A tyrosine near the start of a helix, with acidic residues and a methionine close by, is the most distinctive residue of the site examined here. The target is an MmcQ/YjbR family DNA-binding protein, and the binder is a 122-residue nanobody.

Target sequence: MNGPLDSWDKAEAFALTLPGTARSTIYNMPMVMVAKNRRPFLVTGHEAKTSFAVPVDEGYAEMLMETDPDSFWQSPHYAGSGAVLVRYASPDPERVRHVIEHAHALAAVKKNRPPRKK

Starting nanobody: QVQLVETGGGLVQAGGSLRLSCAASGNISLILRMGWYRQAPGKQRELVAAILLNGYTVYADSVQGRFTISRDNAKNAVYLQMNSLTPEDTAVYFCNALIVPRDDPDGSQRYWGQGTQVTVSS

Modelled complex:
């Protein structure tokens, strides 16, 4: 898995190489989840023209934004949360791949996602 | 129960080096991330360095090139080699980890060490 992650299709393709993953949707947004517990770790998100969303933890989101704001940011929708927006224009796709791998590991240890009731 | 224990802090002259260690112990299933934060008096806690499960490292700009983080998965330990120290590096350094405890069915949690003082004199 090399080369840029400058589109949803490329980011999704990389995410699907990780163990036990599946494509799905959340609120009609394309996403990749850990299949066994249905927890998302890659979502098109609310800034889909420029970025995809990666749920991580609050501390790691802050770390990423402080050290690489050209790749990582939060909109007001995500501010102060554990989710970070990843710019498709990121100059560091290797770091982006590592962030996706970390998000996958975080998702894999969570309890099953509750059934959709909306 | 999970505990993080830091060692290696102390007093050092400017230009010197220190190596910090942090070992995690207890009911640990998986360590997803380990790292170091620091807090100087009157300042907010800030990231110093972190290392992910897959070995990828992140450094604050102020320490890039001077500090090196590494981990020993067999010992559940993380290390911070700090070179070319300056008085601006004076702070309490905290080990931080994202850990899945063996006895916690809710998954991962963040853990902090007690902190170790690093003092760099001019």
């Amino acid at each position: 898995m090399n080369g840029p992650l400058d589109s949803w299709d490329k980011a999704e393709a990389f995410a699907l190489t990780l163990p036990g993953t599946a494509r799905s949707t959340i609120y009609n947004m394309p996403m990749v989840m850990v299949a066994k517990n249905r927890r998302p770790f890659l979502v098109t998100g609310h800034e889909a023209k420029t970025s995809f969303a990666v749920p991580v933890d609050e501390g790691y989101a802050e770390m990423l934004m402080e050290t690489d704001p050209d790749s990582f940011w939060q909109s007001p929708h995500y501010a102060g949360s554990g989710a970070v927006l990843v710019r498709y224009a990121s100059p560091d796709p290797e770091r982006v791949r590592h962030v996706i791998e970390h998000a996958h590991a975080l998702a894999a240890v969570k309890k099953n996602r509750p059934p959709r009731k909306k | 129960q999970v505990q993080l224990v830091e060692t290696g802090g102390g007093l050092v002259q400017a230009g010197g080096s220190l190596r910090l260690s942090c070992a995690a112990s207890g009911n640990i299933s998986l360590i997803l991330r380990m790292g170091w934060y620091r807090q100087a008096p009157g300042k907010q806690r800030e990231l110093v360095a972190a290392i992910l499960l897959n070995g990828y490292t992140v450094y604050a700009d102020s320490v890039q090139g001077r500090f090196t983080i590494s981990r020993d998965n067999a010992k559940n330990a993380v290390y911070l080699q700090m070179n070319s120290l300056t008085p601006e590096d004076t702070a309490v350094y905290f080990c931080n980890a994202l850990i899945v405890p063996r006895d916690d069915p809710d998954g991962s949690q963040r853990y902090w060490g007690q902190g170790t003082q690093v003092t760099v004199s001019s």

All structures and binding effects are model predictions, and experiments might show something different. Residues are numbered sequentially along each chain, not by an antibody scheme.

The starting design is the initial lead, although it cannot be placed reliably on the target. L32N replaces a CDR1 leucine, whose contacts are therefore unknown, with a polar asparagine. The variant scores below the starting design. Its placement is also uncertain, so no contact explains the result.

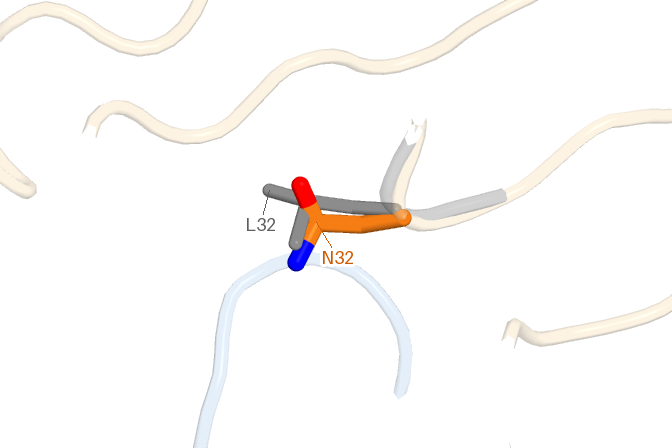
L32N, with the old binder laid onto the new pose, the old side chain in gray and the new in orange; target residues, blue in close-ups, are too distant to be drawn here. Dashes in these pictures mark polar contacts in a single prediction; some don't hold up in repeat predictions, and the text doesn't count them.

Y56H puts a smaller ring in place of a CDR2 tyrosine with no assignable partners. The substitution is computed to be unfavorable. The binding mode remains undefined, leaving the cause open, and the starting design is kept.

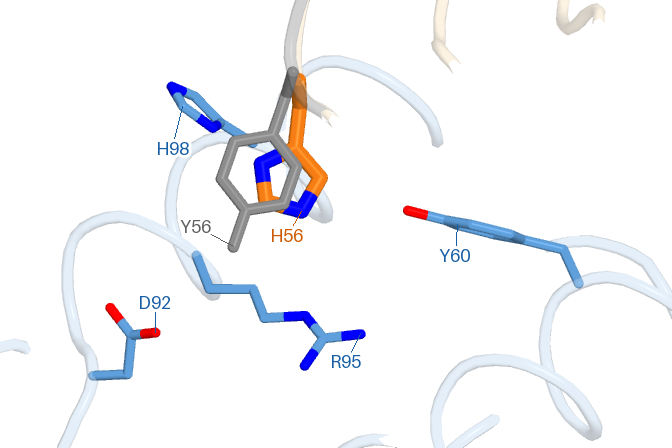
Y56H, with target Tyr60, Asp92, Arg95 and His98.

V58I adds one carbon to a CDR2 valine whose contacts are likewise unknown. This variant is far superior by the score and becomes the current lead. The nanobody now adopts a defined pose, with its Ile58 against target Tyr60 and Thr67. The longer branch probably fills the space between them better, burying more nonpolar surface.

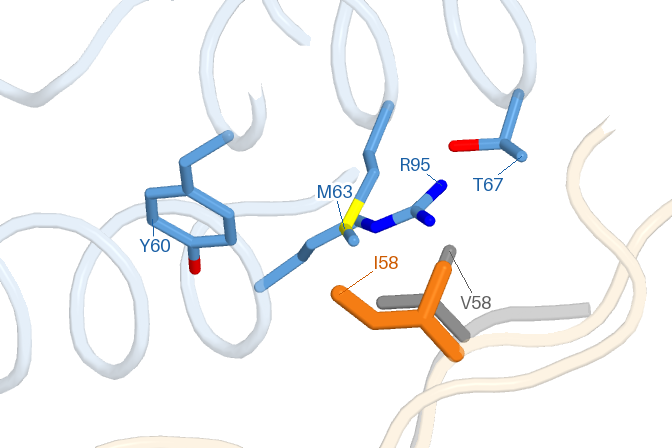
V58I, with target Tyr60, Met63, Thr67 and Arg95.

In the current lead, CDR2 Asn54 forms hydrogen bonds with target His98 and Glu101, and N54R exchanges it for a long, positive side chain. The change is expected to reduce affinity sharply and is discarded. No reliable pose remains. Although arginine could in principle pair with the glutamate, the spacing here may suit only a short polar group.

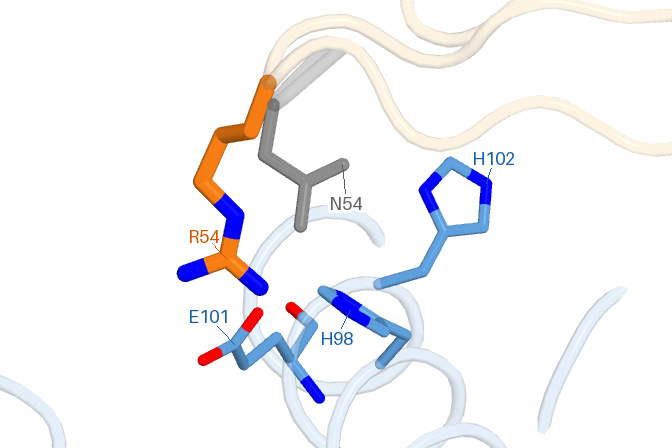
N54R, laid onto the earlier design's pose, with target His98, Glu101 and His102.

Y56F removes the hydroxyl from binder Tyr56, which now lies against target Arg95 and His98. The variant scores far below the current lead. Phenylalanine keeps both partners, but binder Arg33 loses its hydrogen bond to target His102. The hydroxyl may help orient the binder, though the local contacts do not explain so large an effect.

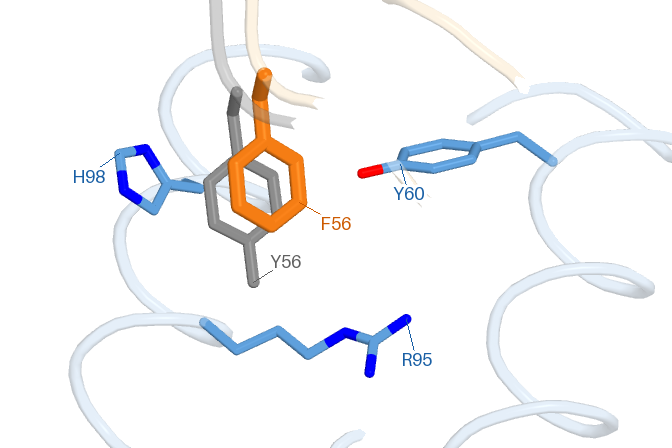
Y56F, with target Tyr60, Arg95 and His98.

I58F introduces an aromatic ring where binder Ile58 meets target Tyr60 and Thr67. It is inferior by the score, so isoleucine stays. The ring reaches target Tyr60, Met63, Leu64 and Arg95 but leaves Thr67. Binder Arg33 gains contact with target Tyr60, while binder Tyr37 parts from target Met63. The extra bulk seems to shift the interface without improving the fit.

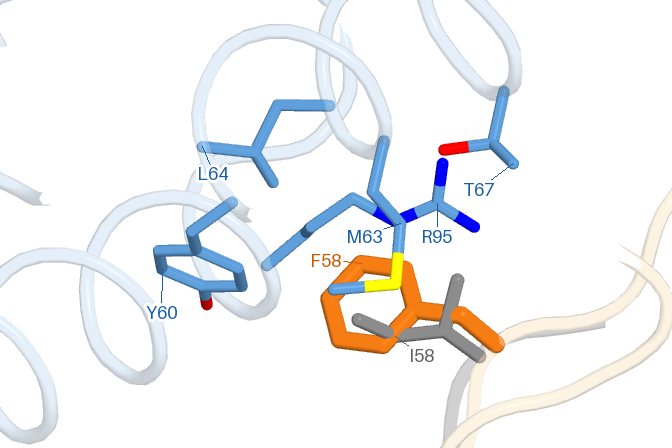
I58F, with target Tyr60, Met63, Leu64, Thr67 and Arg95.

L32G removes the side chain of binder Leu32, which rests on target Val109. The substitution is computed to be strongly unfavorable, and the variant has no dependable placement. Loss of a hydrophobic contact and a more flexible CDR1 backbone could both contribute.

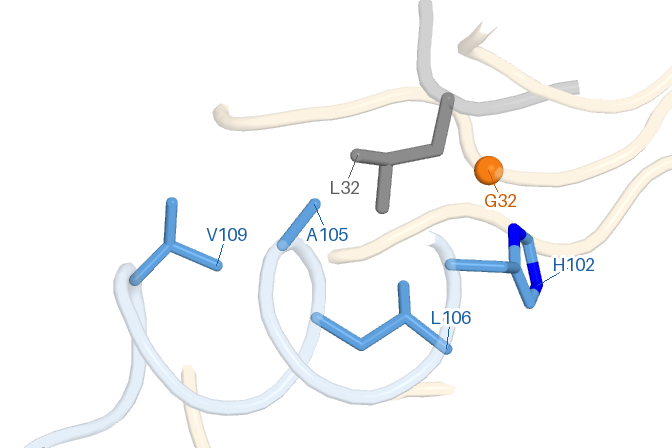
L32G, with target His102, Ala105, Leu106 and Val109.

Y56T swaps the binder tyrosine beside target Arg95 and His98 for a small, branched residue that also bears a hydroxyl. The variant is far inferior by the score, and its pose is uncertain. Threonine is probably too short to cover the surface that the ring occupies.

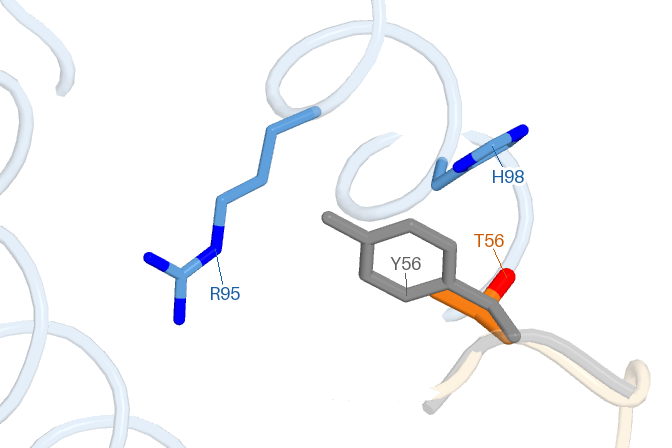
Y56T, with target Arg95 and His98.

I58Y replaces the binder isoleucine touching target Tyr60 and Thr67 with tyrosine. A large reduction in affinity is expected, and the current lead is unchanged. The complex is no longer well defined. Tyrosine may combine the crowding of an aromatic ring with the cost of burying a hydroxyl.

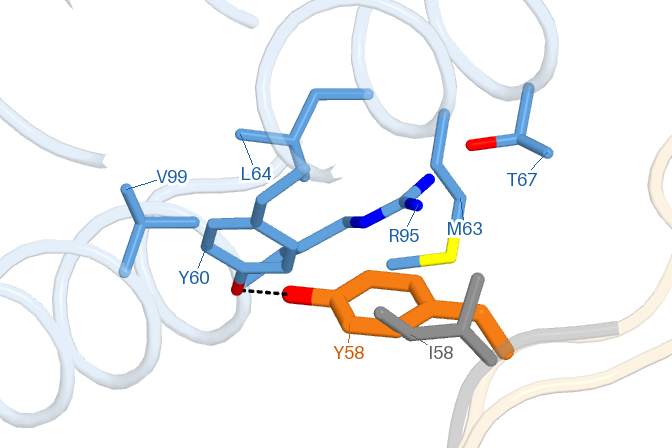
I58Y, with target Tyr60, Met63, Leu64, Thr67, Arg95 and Val99.

Y56R places a positive charge where binder Tyr56 contacts target Arg95 and His98. This variant scores far below the current lead and does not settle into a credible pose. Repulsion from the target arginine, together with loss of the ring, is a plausible cause.

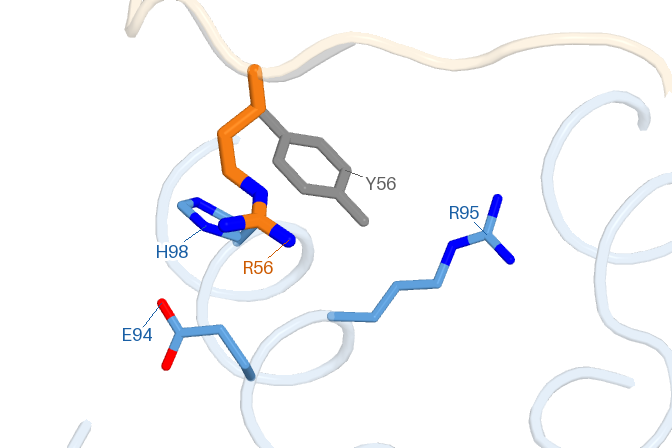
Y56R, laid onto the earlier design's pose, with target Glu94, Arg95 and His98.

R33Y changes a CDR1 arginine that forms a salt bridge with target Asp57, leans on Met63 and hydrogen-bonds to His102. The substitution is expected to enhance affinity and joins V58I in the current lead. Binder Tyr33 hydrogen-bonds to target Asp57 and sits against that residue, Tyr60, Met63 and His102. In CDR3, Leu98 now touches target Asp57, and Asp106 gains a salt bridge with target Arg39 and a hydrogen bond to the backbone of target Lys111. The broader packing and new CDR3 contacts appear to outweigh the lost charge pair.

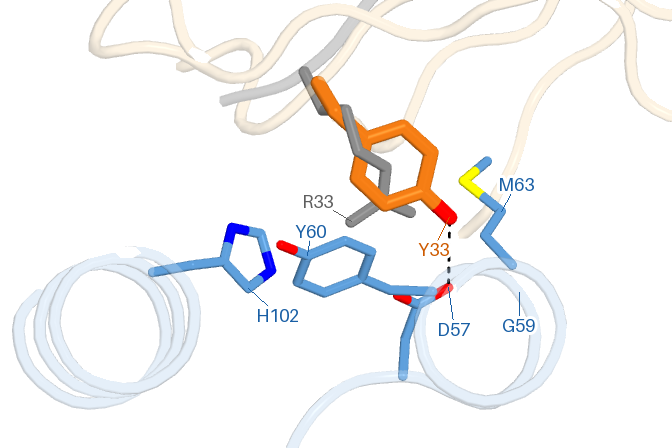
R33Y, with target Asp57, Gly59, Tyr60, Met63 and His102.

Y56K substitutes a flexible lysine for binder Tyr56, still in contact with target Arg95 and His98. The change is computed to be highly unfavorable, and the binder can no longer be positioned with confidence. As with arginine, a positive chain is probably a poor replacement for a flat ring next to target Arg95.

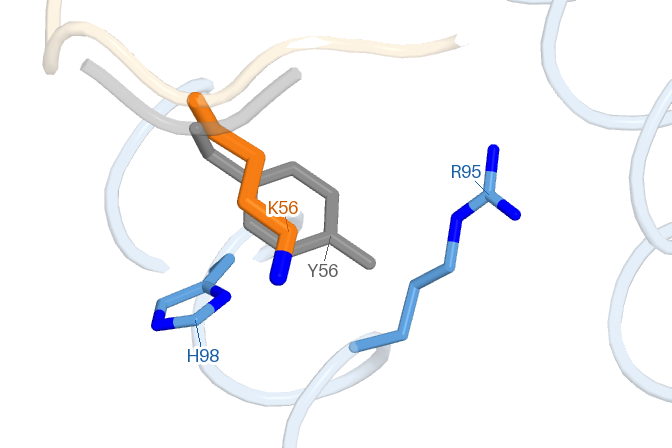
Y56K, with target Arg95 and His98.

S108T adds a methyl group to CDR3 Ser108, which only grazes target Leu106. The variant scores above the current lead and takes its place. Binder Thr108 makes marginal contact with target Leu106 and Val109. Such light contacts explain little, although the branched side chain may also steady the loop.

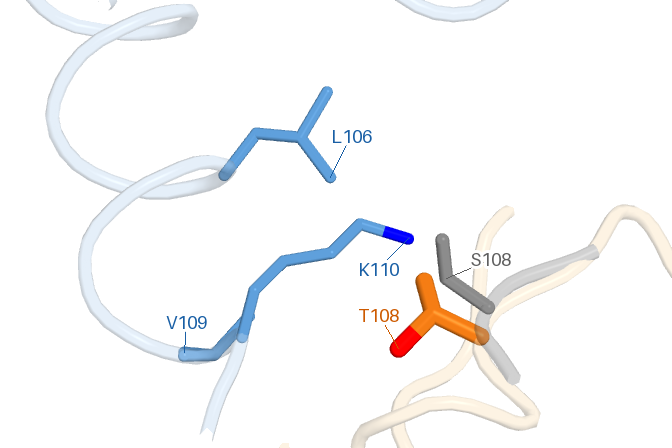
S108T, with target Leu106, Val109 and Lys110.

I58V restores the original valine where binder Ile58 spans target Tyr60 and Thr67. The reversion is inferior by the score and is not retained. Valine keeps target Thr67 but loses Tyr60, and a new salt bridge between binder Asp106 and target Lys111 apparently fails to compensate. This supports the inference that isoleucine's extra reach matters.

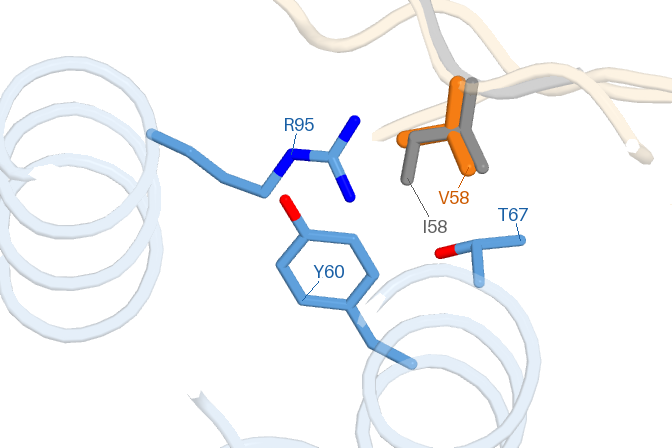
I58V, with target Tyr60, Thr67 and Arg95.

L98S puts a small polar residue in place of CDR3 Leu98, which abuts target Asp57. The substitution is computed to be favorable and is carried forward. Binder Ser98 hydrogen-bonds to the aspartate, and a hydroxyl probably suits that carboxylate better than a hydrocarbon does. CDR1 also adjusts: its Leu30 reaches target Val109, and its Leu32 trades target Ala105 for Asp57 and His102. Binder Tyr33 gives up both its hydrogen bond and its packing with target Asp57.

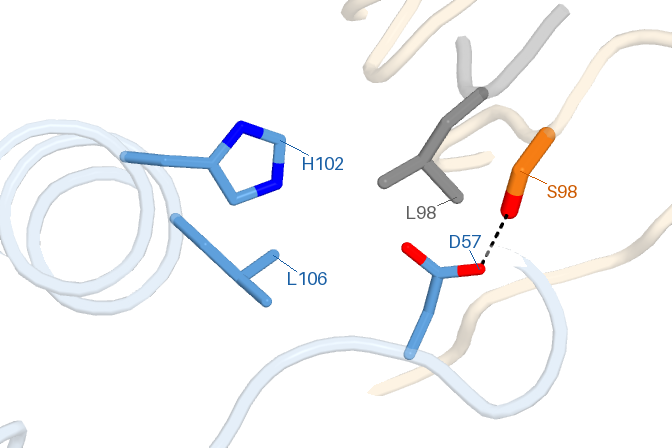
L98S, with target Asp57, His102 and Leu106.

S98N replaces the binder serine bonded to target Asp57 with a larger amide. The variant scores far below the current lead, so serine remains. Asparagine preserves the hydrogen bond, but binder Leu32 separates from target Asp57, binder Leu53 leaves target His102, and binder Arg110 loses its salt bridge with target Glu58. The added volume likely pushes the neighboring surfaces apart.

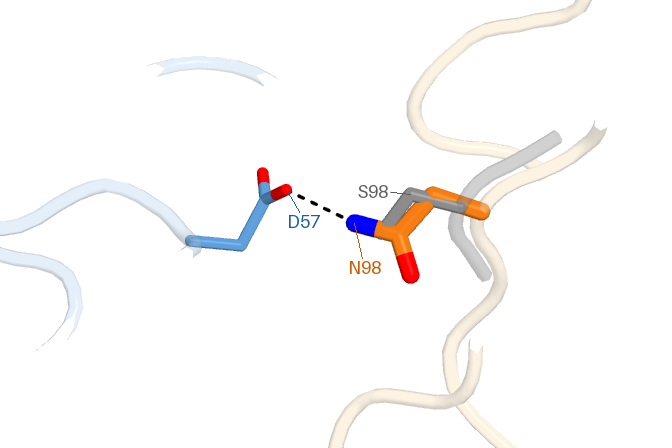
S98N, with target Asp57.

The best design overall carries R33Y, V58I, L98S and S108T. It scores far above the starting nanobody, and its interface is predicted with confidence.

Final nanobody: QVQLVETGGGLVQAGGSLRLSCAASGNISLILYMGWYRQAPGKQRELVAAILLNGYTIYADSVQGRFTISRDNAKNAVYLQMNSLTPEDTAVYFCNASIVPRDDPDGTQRYWGQGTQVTVSS

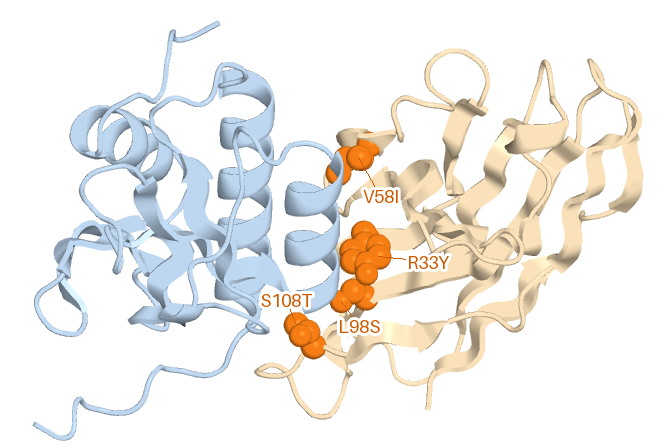
The whole final complex, with the target in pale blue, the binder in pale orange and the side chains that differ from the start as orange spheres.

The predictions favor a binder that covers target Tyr60, Met63 and Thr67 with closely fitted, largely nonpolar side chains. Binder Tyr33 and Ile58 do this with support from Leu47, Ala50 and Leu52, and in the final model Ile58 rests on target Met63 and Thr67. Along the target helix running from Arg95 to Val109, the preferred binder residues are tyrosine at 56, a short hydrogen-bonding asparagine at 54 and a hydrophobic leucine at 32.

In CDR3, the predictions favor a small hydrogen-bond donor at 98 facing target Asp57, and threonine at 108, which ends up against the same aspartate. Salt bridges from binder Asp106 to target Arg39, and from binder Arg110 to target Glu58 and Glu62, add to the modelled interface, although neither binder position is varied here. The binder changes that the predictions discourage are aromatic bulk or a shorter branch at 58, a larger side chain at 98, glycine or asparagine at 32, positive charge at 54 or 56, and removal of either the ring or the hydroxyl of Tyr56.